Sequence variants of a nanobody against a histidine phosphatase family protein

The target was a histidine phosphatase family protein, a member of a broad enzyme family named for a catalytic histidine. The binder was a nanobody, a single antibody domain that contacts its target mainly through three loops, CDR1, CDR2 and CDR3. No laboratory measurements were made: the structures and the outcomes described here are all computational predictions. Residues are numbered sequentially along each chain shown, not by an antibody numbering scheme.

Target sequence: MYLARHGETEWSRNGRHTSHTDLPLTPEGEAQAQVLRLRLSGLSFDAVYSSPLQRAARSAEIAGFPDPRVTPLLREFDYGEYEGVTTREIHARRPGWELYKDGCPGGETPAQVYTRALEFIQICETTGGRVLAFAHGHILRAVAVAWLRLDIAAAAGLQLDVATLNRLREDPDHGRLLAMWNAP
Starting nanobody sequence: QVQLVESGGGLVQAGDSLRVSCAGSGFSFKDYALGWFRQAPGKEREFVASIAWTGDTDYADSVRGRFTISRDNAESMMYLQMNSLKPEDTAVYYCAAAATTTTLRLRPSEVDYWGQGTQVTVSS

Predicted starting complex, target first:
Amino acid sequence: MYLARHGETEWSRNGRHTSHTDLPLTPEGEAQAQVLRLRLSGLSFDAVYSSPLQRAARSAEIAGFPDPRVTPLLREFDYGEYEGVTTREIHARRPGWELYKDGCPGGETPAQVYTRALEFIQICETTGGRVLAFAHGHILRAVAVAWLRLDIAAAAGLQLDVATLNRLREDPDHGRLLAMWNAP
Amino acid sequence: QVQLVESGGGLVQAGDSLRVSCAGSGFSFKDYALGWFRQAPGKEREFVASIAWTGDTDYADSVRGRFTISRDNAESMMYLQMNSLKPEDTAVYYCAAAATTTTLRLRPSEVDYWGQGTQVTVSS
């Protein structure tokens, strides 16, 4: 299972939490998706998935996958009242706030996102073969943690930059692996 | 456990109305495309209606204007209101859920979960 975070948007560039706000890629974000195309060249996939949000779908298109299977299971952690706000601004009001512990008021809880991640993993396992998914920073961390059967709190320790490629696989001898993470 | 449970089927006369329901549990209901399919004896299962997670709908030409699909995400329910029923509408009606789609019209190959079906019989 290959996982790609979408390219840069205005809000990823300035650290603003983005979930349902349907921002386009910046020109740099489009350039990053062209680099993803080069890194994905020579790989074939039995299925390609995308979040319905344009930043993910456009990244998929530019990377050479114009017709992905779209699913809202891959949409970003719903930030609710924290949509468009920075972590610094949240901490000014709630200094102990942690996304994977506290969730977002009016948005999702960590448990809800973990459940969606498990459902997406099940869809990929039913499809079988090599799969590729284009999505967002926190949902992809949740997929990785759910793949490893870890508590959702472990996602806080995973850095995931825009336009990076990640790989989850199963090894006959070692079981479920995080084989590649945050690769430029 | 994922479950889709249909209800509201029965025997009606041509021209009558009937509403069938589908209760979903064990999955993120609001994040799935939903649909109704039907199967008459000796026939292949055919598309009736779909409703995306966005609320956008599509219908088979044979039911367009007579049937209305809807969803209630808060109650995890999907409905099919069937008006002006014809004997040709006689079938087992199945609810369906799909996490992934390529178009608005739901295809059987995209369906992740099927219900057990409810019988609708329209007598002349």

In the starting model, all three loops of the nanobody met the target. In CDR1, Ser28 hydrogen-bonded to target Glu119 through both its backbone and its side chain, and Tyr32 hydrogen-bonded to the same glutamate. Asp31 formed a salt bridge with target Arg75, while Lys30 placed a like charge near that arginine. Trp53 of CDR2 rested on target Val70 and Pro72. In CDR3, residues 99 to 102 ran along target residues 69 to 71, with Thr100 also reaching Tyr49, and Ala99 and Asp112 lay against Ile123. Each variant below was built on the current lead, meaning the best-ranked design up to that point.

(1) The first variant carried D31N in CDR1. Asp31 had packed against target Pro72 and formed a salt bridge with Arg75. The variant ranked better than the starting design and became the current lead, so Asn31 was carried forward. In its model, Asn31 still lay on Pro72, also touched Leu73, and kept hold of Arg75 through a hydrogen bond instead of a salt bridge. The contacts do not clearly explain the gain; one possible inference is that the uncharged side chain sat more easily beside nonpolar Pro72 and Leu73.

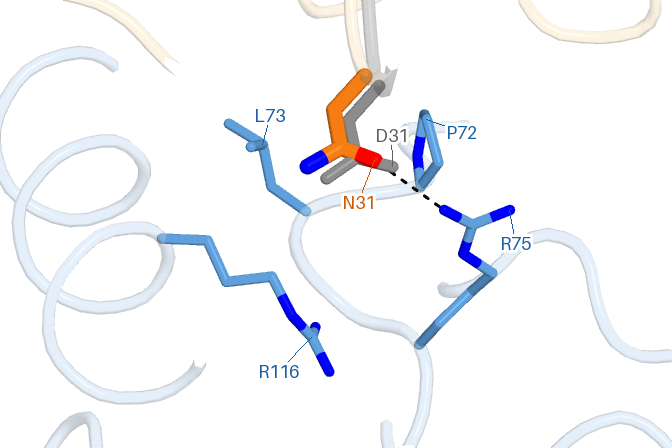
Close-up of D31N, with the old side chain in gray, the new one in orange, and target residues Pro72, Leu73, Arg75 and Arg116 in blue. Only one of the repeated predictions is pictured each time, with dashes for its possible hydrogen bonds; some don't hold up in repeat predictions, and the text doesn't count them.

(2) Two substitutions were combined next, Y32Q in CDR1 and T101K in CDR3. Tyr32 had hydrogen-bonded to target Glu119, and Thr101 had paired backbone to backbone with Val70. The double variant was far inferior by the score, and the current lead was kept. Neither new side chain was placed reliably, so the model offers no contacts to explain the result, and the two substitutions cannot be judged separately.

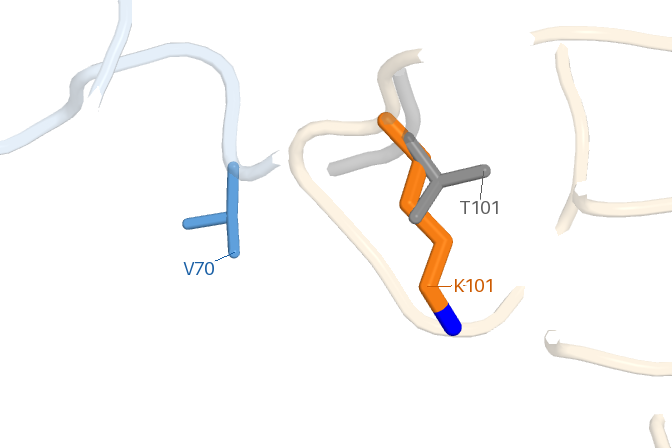
Close-up of T101K, with target residue Val70 drawn.

(3) This variant paired N31Y in CDR1 with T100V in CDR3. Asn31 had touched Pro72 and Leu73 and hydrogen-bonded to Arg75; Thr100 had packed against Tyr49, Arg69 and Thr71. The pair ranked better, and both Tyr31 and Val100 entered the current lead. Tyr31 spread over Pro72, Arg75, Glu108 and Arg116 and hydrogen-bonded to Glu108, while Val100 kept its predecessor's contacts and added Ile123. Tyr32 now also packed on Leu73 and Glu119, although the backbone pairing of Thr101 with Val70 was lost. The likely reason is a larger, partly nonpolar contact surface, but the pair was tested together and the credit cannot be divided.

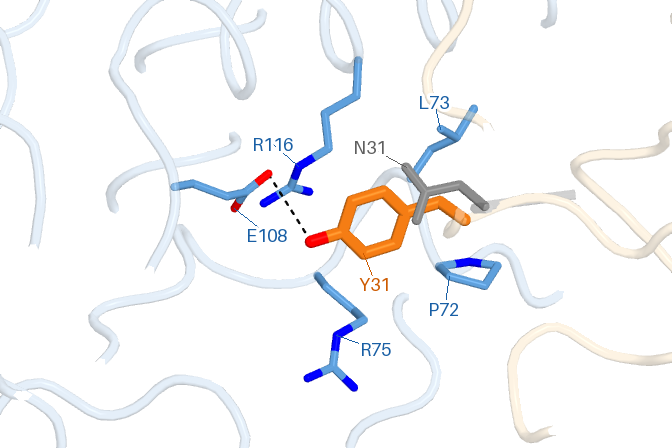
Close-up of N31Y, with target residues Pro72, Leu73, Arg75, Glu108 and Arg116 drawn.

(4) F27Y was then introduced at the start of CDR1, where Phe27 had made only marginal contact with target Glu119. By the score this variant was inferior, and Phe27 was retained. Tyr27 did gain contacts, hydrogen-bonding to Glu108 and packing against Glu108, Gln112 and Arg116. Yet Tyr31 lost its own hydrogen bond to Glu108, and Ser28 lost its backbone bond to Glu119. It appears that the added hydroxyl competed for a partner already in use.

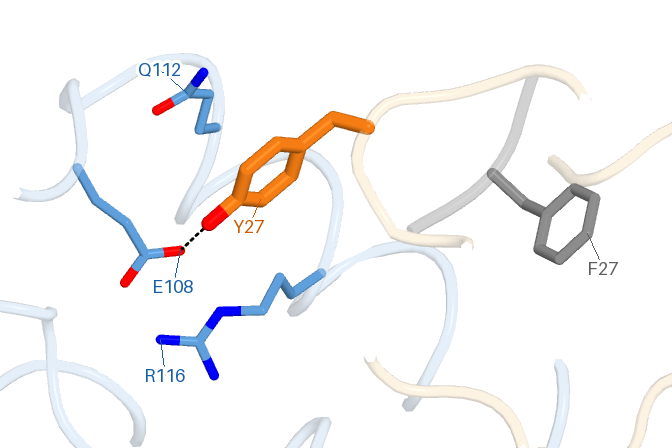
Close-up of F27Y, with the old binder laid onto the new pose and target residues Glu108, Gln112 and Arg116 drawn.

(5) S28M and D112M were tested together. Ser28 had hydrogen-bonded to Glu119 through both backbone and side chain, and Asp112, late in CDR3, had grazed Ile123. The combination ranked worse and was not adopted. Met28 spread over Gln112, Thr115, Arg116 and Glu119 and kept the backbone bond, and Met112 packed on Gln122 and Ile123. More contact therefore did not mean a better rank; a plausible factor is that methionine could not replace the serine side chain's hydrogen bond to Glu119, though the share of each substitution is unknown.

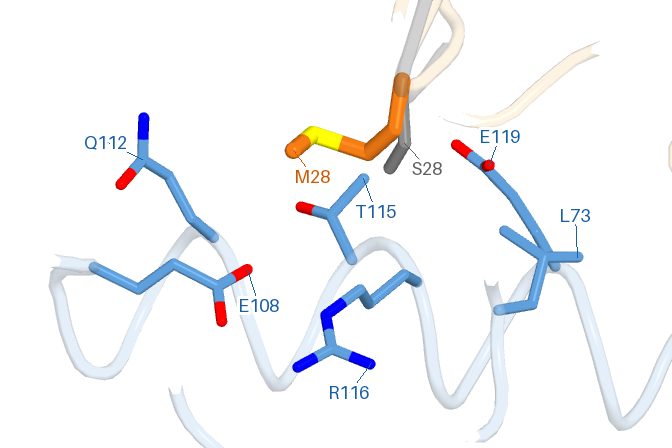
Close-up of S28M, with target residues Leu73, Glu108, Gln112, Thr115, Arg116 and Glu119 drawn.

(6) A single substitution, Y32S, followed in CDR1. In the current lead, Tyr32 packed on Leu73 and Glu119 and hydrogen-bonded to Glu119. Its replacement was predicted to be strongly harmful, and Tyr32 stayed. Ser32 could not be placed with confidence. Serine retains a hydroxyl but has no aromatic ring, so the loss of the ring's nonpolar surface is the probable cause.

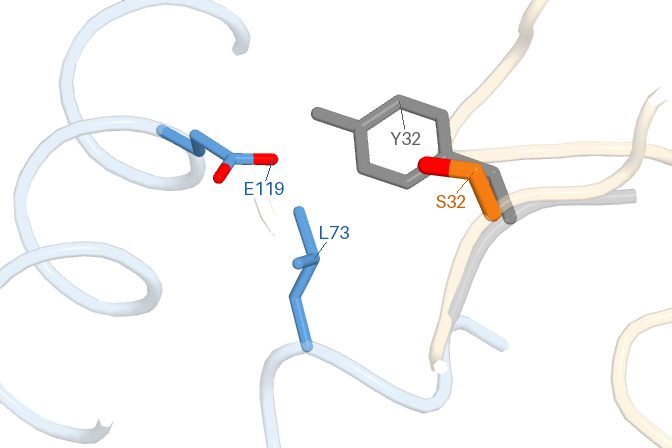
Close-up of Y32S, with target residues Leu73 and Glu119 drawn.

(7) F27R returned to the edge of CDR1, where Phe27 still had little more than a glancing contact with Glu119. This variant ranked far worse, and the lead was unchanged. No dependable position was predicted for Arg27, and the few contacts of Phe27 do not account for so large a drop. Replacing a nonpolar aromatic residue with a charged one may have unsettled the loop, but this is only an inference.

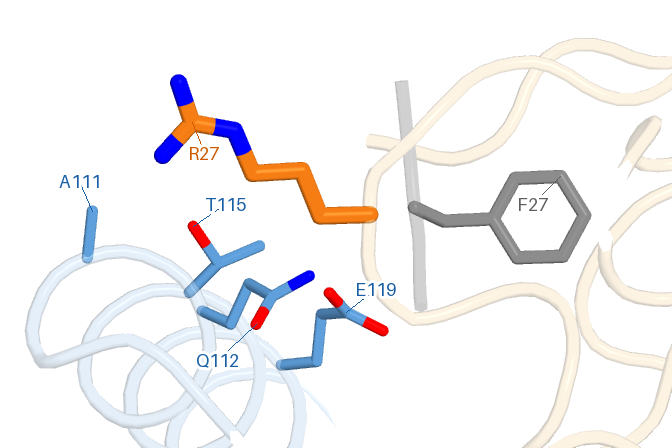
Close-up of F27R, with the variant laid onto the earlier design's pose and target residues Ala111, Gln112, Thr115 and Glu119 drawn.

(8) Y31W was combined with W53D in CDR2. Tyr31 had covered Pro72, Arg75, Glu108 and Arg116 with a hydrogen bond to Glu108, and Trp53 had packed on Pro52, Pro72 and Arg75. Taken together, the substitutions were predicted to be harmless: the variant ranked about level with the current lead and did not replace it. Trp31 reproduced every listed contact of Tyr31, which fits its similar aromatic character. Asp53 touched only Pro72, and Val100 lost its contact with Thr71. Opposing effects could be hidden in this pair.

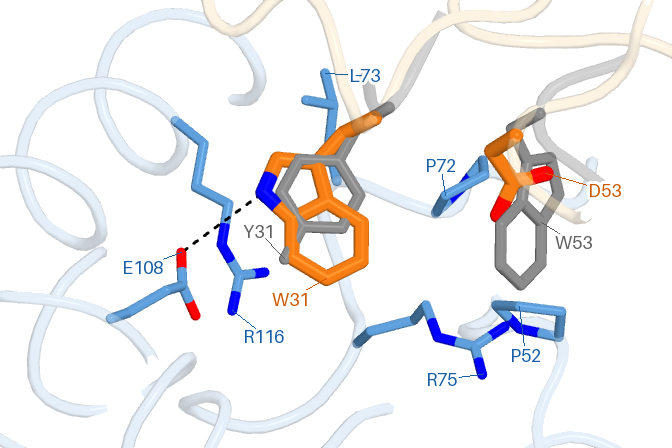
Close-up of Y31W and W53D, with target residues Pro52, Pro72, Leu73, Arg75, Glu108 and Arg116 drawn.

(9) W53V tested position 53 alone, again replacing a tryptophan that lay on Pro52, Pro72 and Arg75. The result was far inferior by the score, and Trp53 remained. Val53 kept only Pro72, and Tyr32 lost its packing on Glu119. Valine probably fell short because it had neither the broad aromatic surface of tryptophan nor a negative charge to suit nearby Arg75.

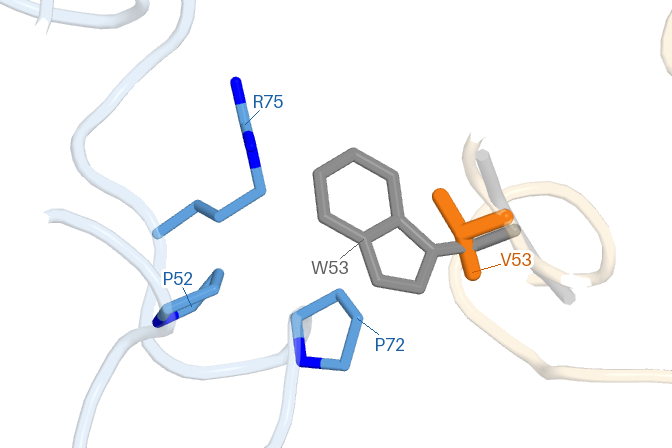
Close-up of W53V, with target residues Pro52, Pro72 and Arg75 drawn.

(10) Y32K and A99S were introduced together. Tyr32 had contacted Leu73 and Glu119, while Ala99, at the start of CDR3, had made a backbone hydrogen bond to Thr71 and packed on Leu73. This variant ranked far worse and was set aside. Lys32 held no steady contact with the target, and the backbone of Ser99 bonded to target Gln54 instead of Thr71. Tyr31 lost its bond to Glu108, and Val100 lost Tyr49 and Arg69. Lysine's lack of an aromatic ring is a likely contributor, but the role of A99S was not isolated.

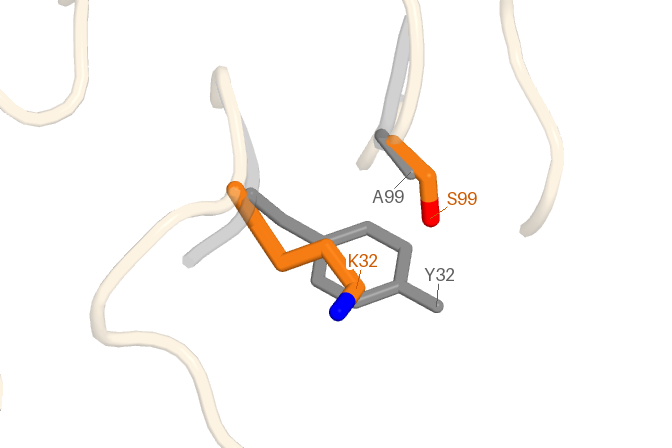
Close-up of A99S and Y32K, with the old binder laid onto the new pose and no target residue close enough to be drawn.

(11) A52S lay in CDR2, where Ala52 had no lasting contact with the target. It was predicted to be harmless, ranking about the same as the current lead, which was kept. Ser52 made no steady contact either, consistent with a small side chain replacing another small one away from the interface.

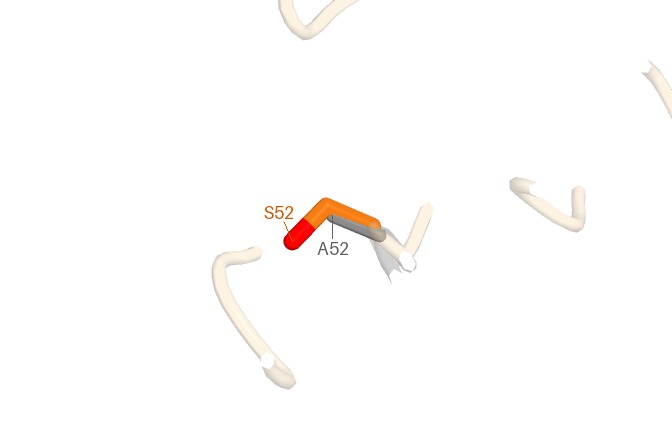
Close-up of A52S, with no target residue close enough to be drawn.

(12) F27Y reappeared, this time joined to Y32R. Phe27 had barely met Glu119, whereas Tyr32 had packed on Leu73 and Glu119 and hydrogen-bonded to the latter. The double variant was far inferior by the score and was not carried forward. Arg32 formed a salt bridge with Glu119, Tyr27 repeated its contacts with Glu108, Gln112 and Arg116, and Thr101 regained its backbone pairing with Val70. Ser28 again lost its backbone bond. The salt bridge evidently did not make up for what was lost, perhaps including the tyrosine ring on Leu73.

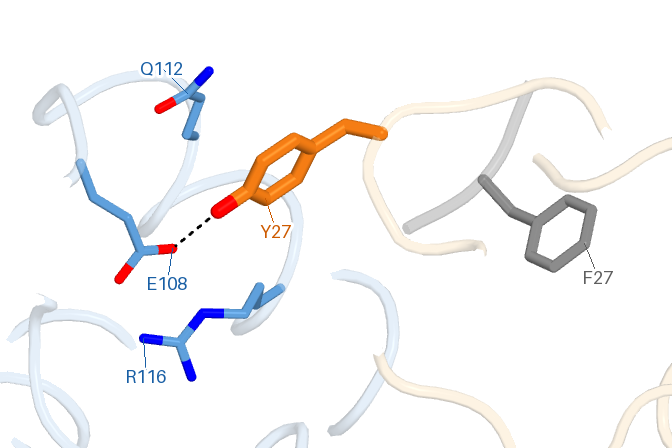
Close-up of F27Y, with the old binder laid onto the new pose and target residues Glu108, Gln112 and Arg116 drawn.

(13) K30G in CDR1 was paired with W53E in CDR2. Lys30 had come only marginally close to target Asp78, and Trp53 had packed on Pro52, Pro72 and Arg75. This variant ranked better, and Gly30 and Glu53 both joined the current lead. Glu53 stayed on Pro72 and formed a salt bridge with Arg75, Gly30 touched nothing steadily, and Thr101 again paired with Val70. Tyr32 lost its packing on Glu119, and Val100 its contact with Thr71. The attraction between glutamate and arginine is the likeliest reason, although any effect of removing the lysine charge was not separated.

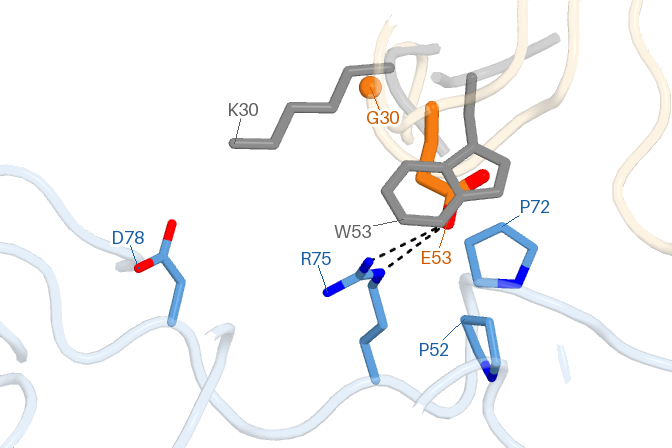
Close-up of W53E and K30G, with target residues Pro52, Pro72, Arg75 and Asp78 drawn.

(14) S28L and V100I were tried as a pair. Ser28 had made its two hydrogen bonds to Glu119, and Val100 had packed on Tyr49, Arg69 and Ile123. The outcome was far worse in rank, and the lead stood. Neither new residue was modelled with confidence, so the contacts do not explain the fall. Leucine, like methionine before it, cannot supply a side-chain hydrogen bond to Glu119, but the effect of V100I remains unknown.

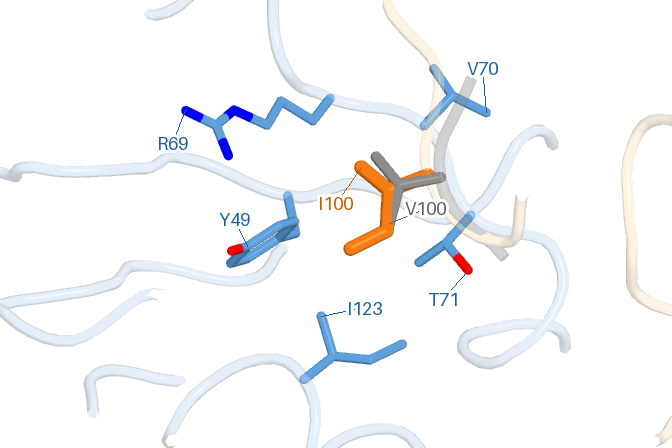
Close-up of V100I, with target residues Tyr49, Arg69, Val70, Thr71 and Ile123 drawn.

(15) Y31V replaced the tyrosine that packed on Pro72, Arg75, Glu108 and Arg116 and hydrogen-bonded to Glu108. It was predicted to be severely harmful, and Tyr31 was kept. Val31 touched only Pro72 and Leu73, and the pairing of Thr101 with Val70 disappeared. The smaller, nonpolar side chain probably could not cover the charged residues or bond to Glu108.

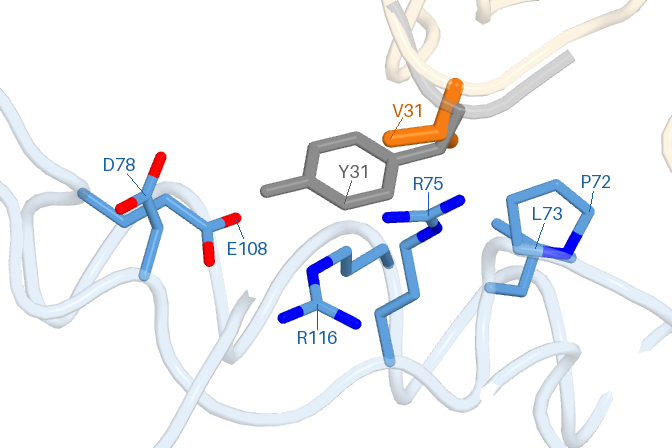
Close-up of Y31V, with target residues Pro72, Leu73, Arg75, Glu108 and Arg116 among those drawn.

The best design overall was therefore the lead set by variant 13, which differed from the start by K30G, D31Y, W53E and T100V. It ranked far better than the starting design, and its interface was predicted with confidence.

Final nanobody sequence: QVQLVESGGGLVQAGDSLRVSCAGSGFSFGYYALGWFRQAPGKEREFVASIAETGDTDYADSVRGRFTISRDNAESMMYLQMNSLKPEDTAVYYCAAAAVTTTLRLRPSEVDYWGQGTQVTVSS

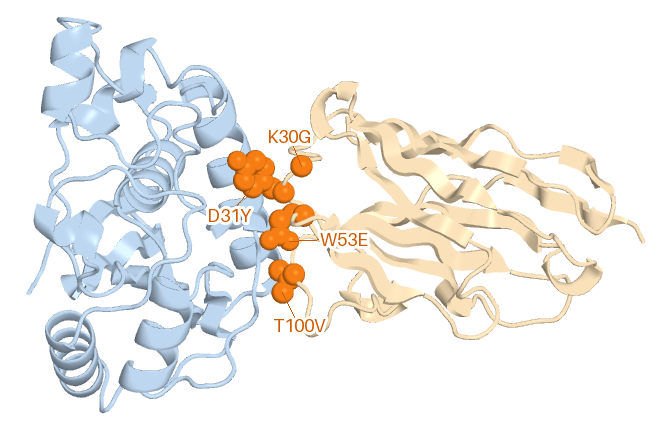
The whole final complex, with the target in pale blue, the binder in pale orange, and the side chains that differ from the start shown as orange spheres.

For this target, the predictions favor an aromatic CDR1 set against a charged, proline-containing surface. Position 31 suits a large aromatic residue that can cover Pro72, Arg75 and Arg116 and hydrogen-bond to Glu108; tyrosine served well, tryptophan appeared tolerable in a pair, and valine was much too small. Position 32 should remain tyrosine, which combines a ring on Leu73 with a hydrogen bond to Glu119. Serine failed there on its own, and glutamine, lysine and arginine all failed in combinations. Position 28 appears to favor serine, since both variants with a larger nonpolar residue did worse, though each carried a second substitution. Phenylalanine is preferred at position 27 despite its slight contact.

In CDR2, position 53 favors glutamate, which can pair with Arg75, while valine is best avoided; the benefit of glutamate was seen only alongside K30G. Position 52 tolerated a small polar residue. In CDR3, valine at position 100 fits among Tyr49, Arg69 and Ile123, although it was never tested alone. Ala99 and Thr101 contribute mainly through backbone hydrogen bonds to Thr71 and Val70, and changes to either appeared only in combinations that ranked far worse, so caution is sensible there. More broadly, added contacts were a poor guide when they displaced a hydrogen bond already in place.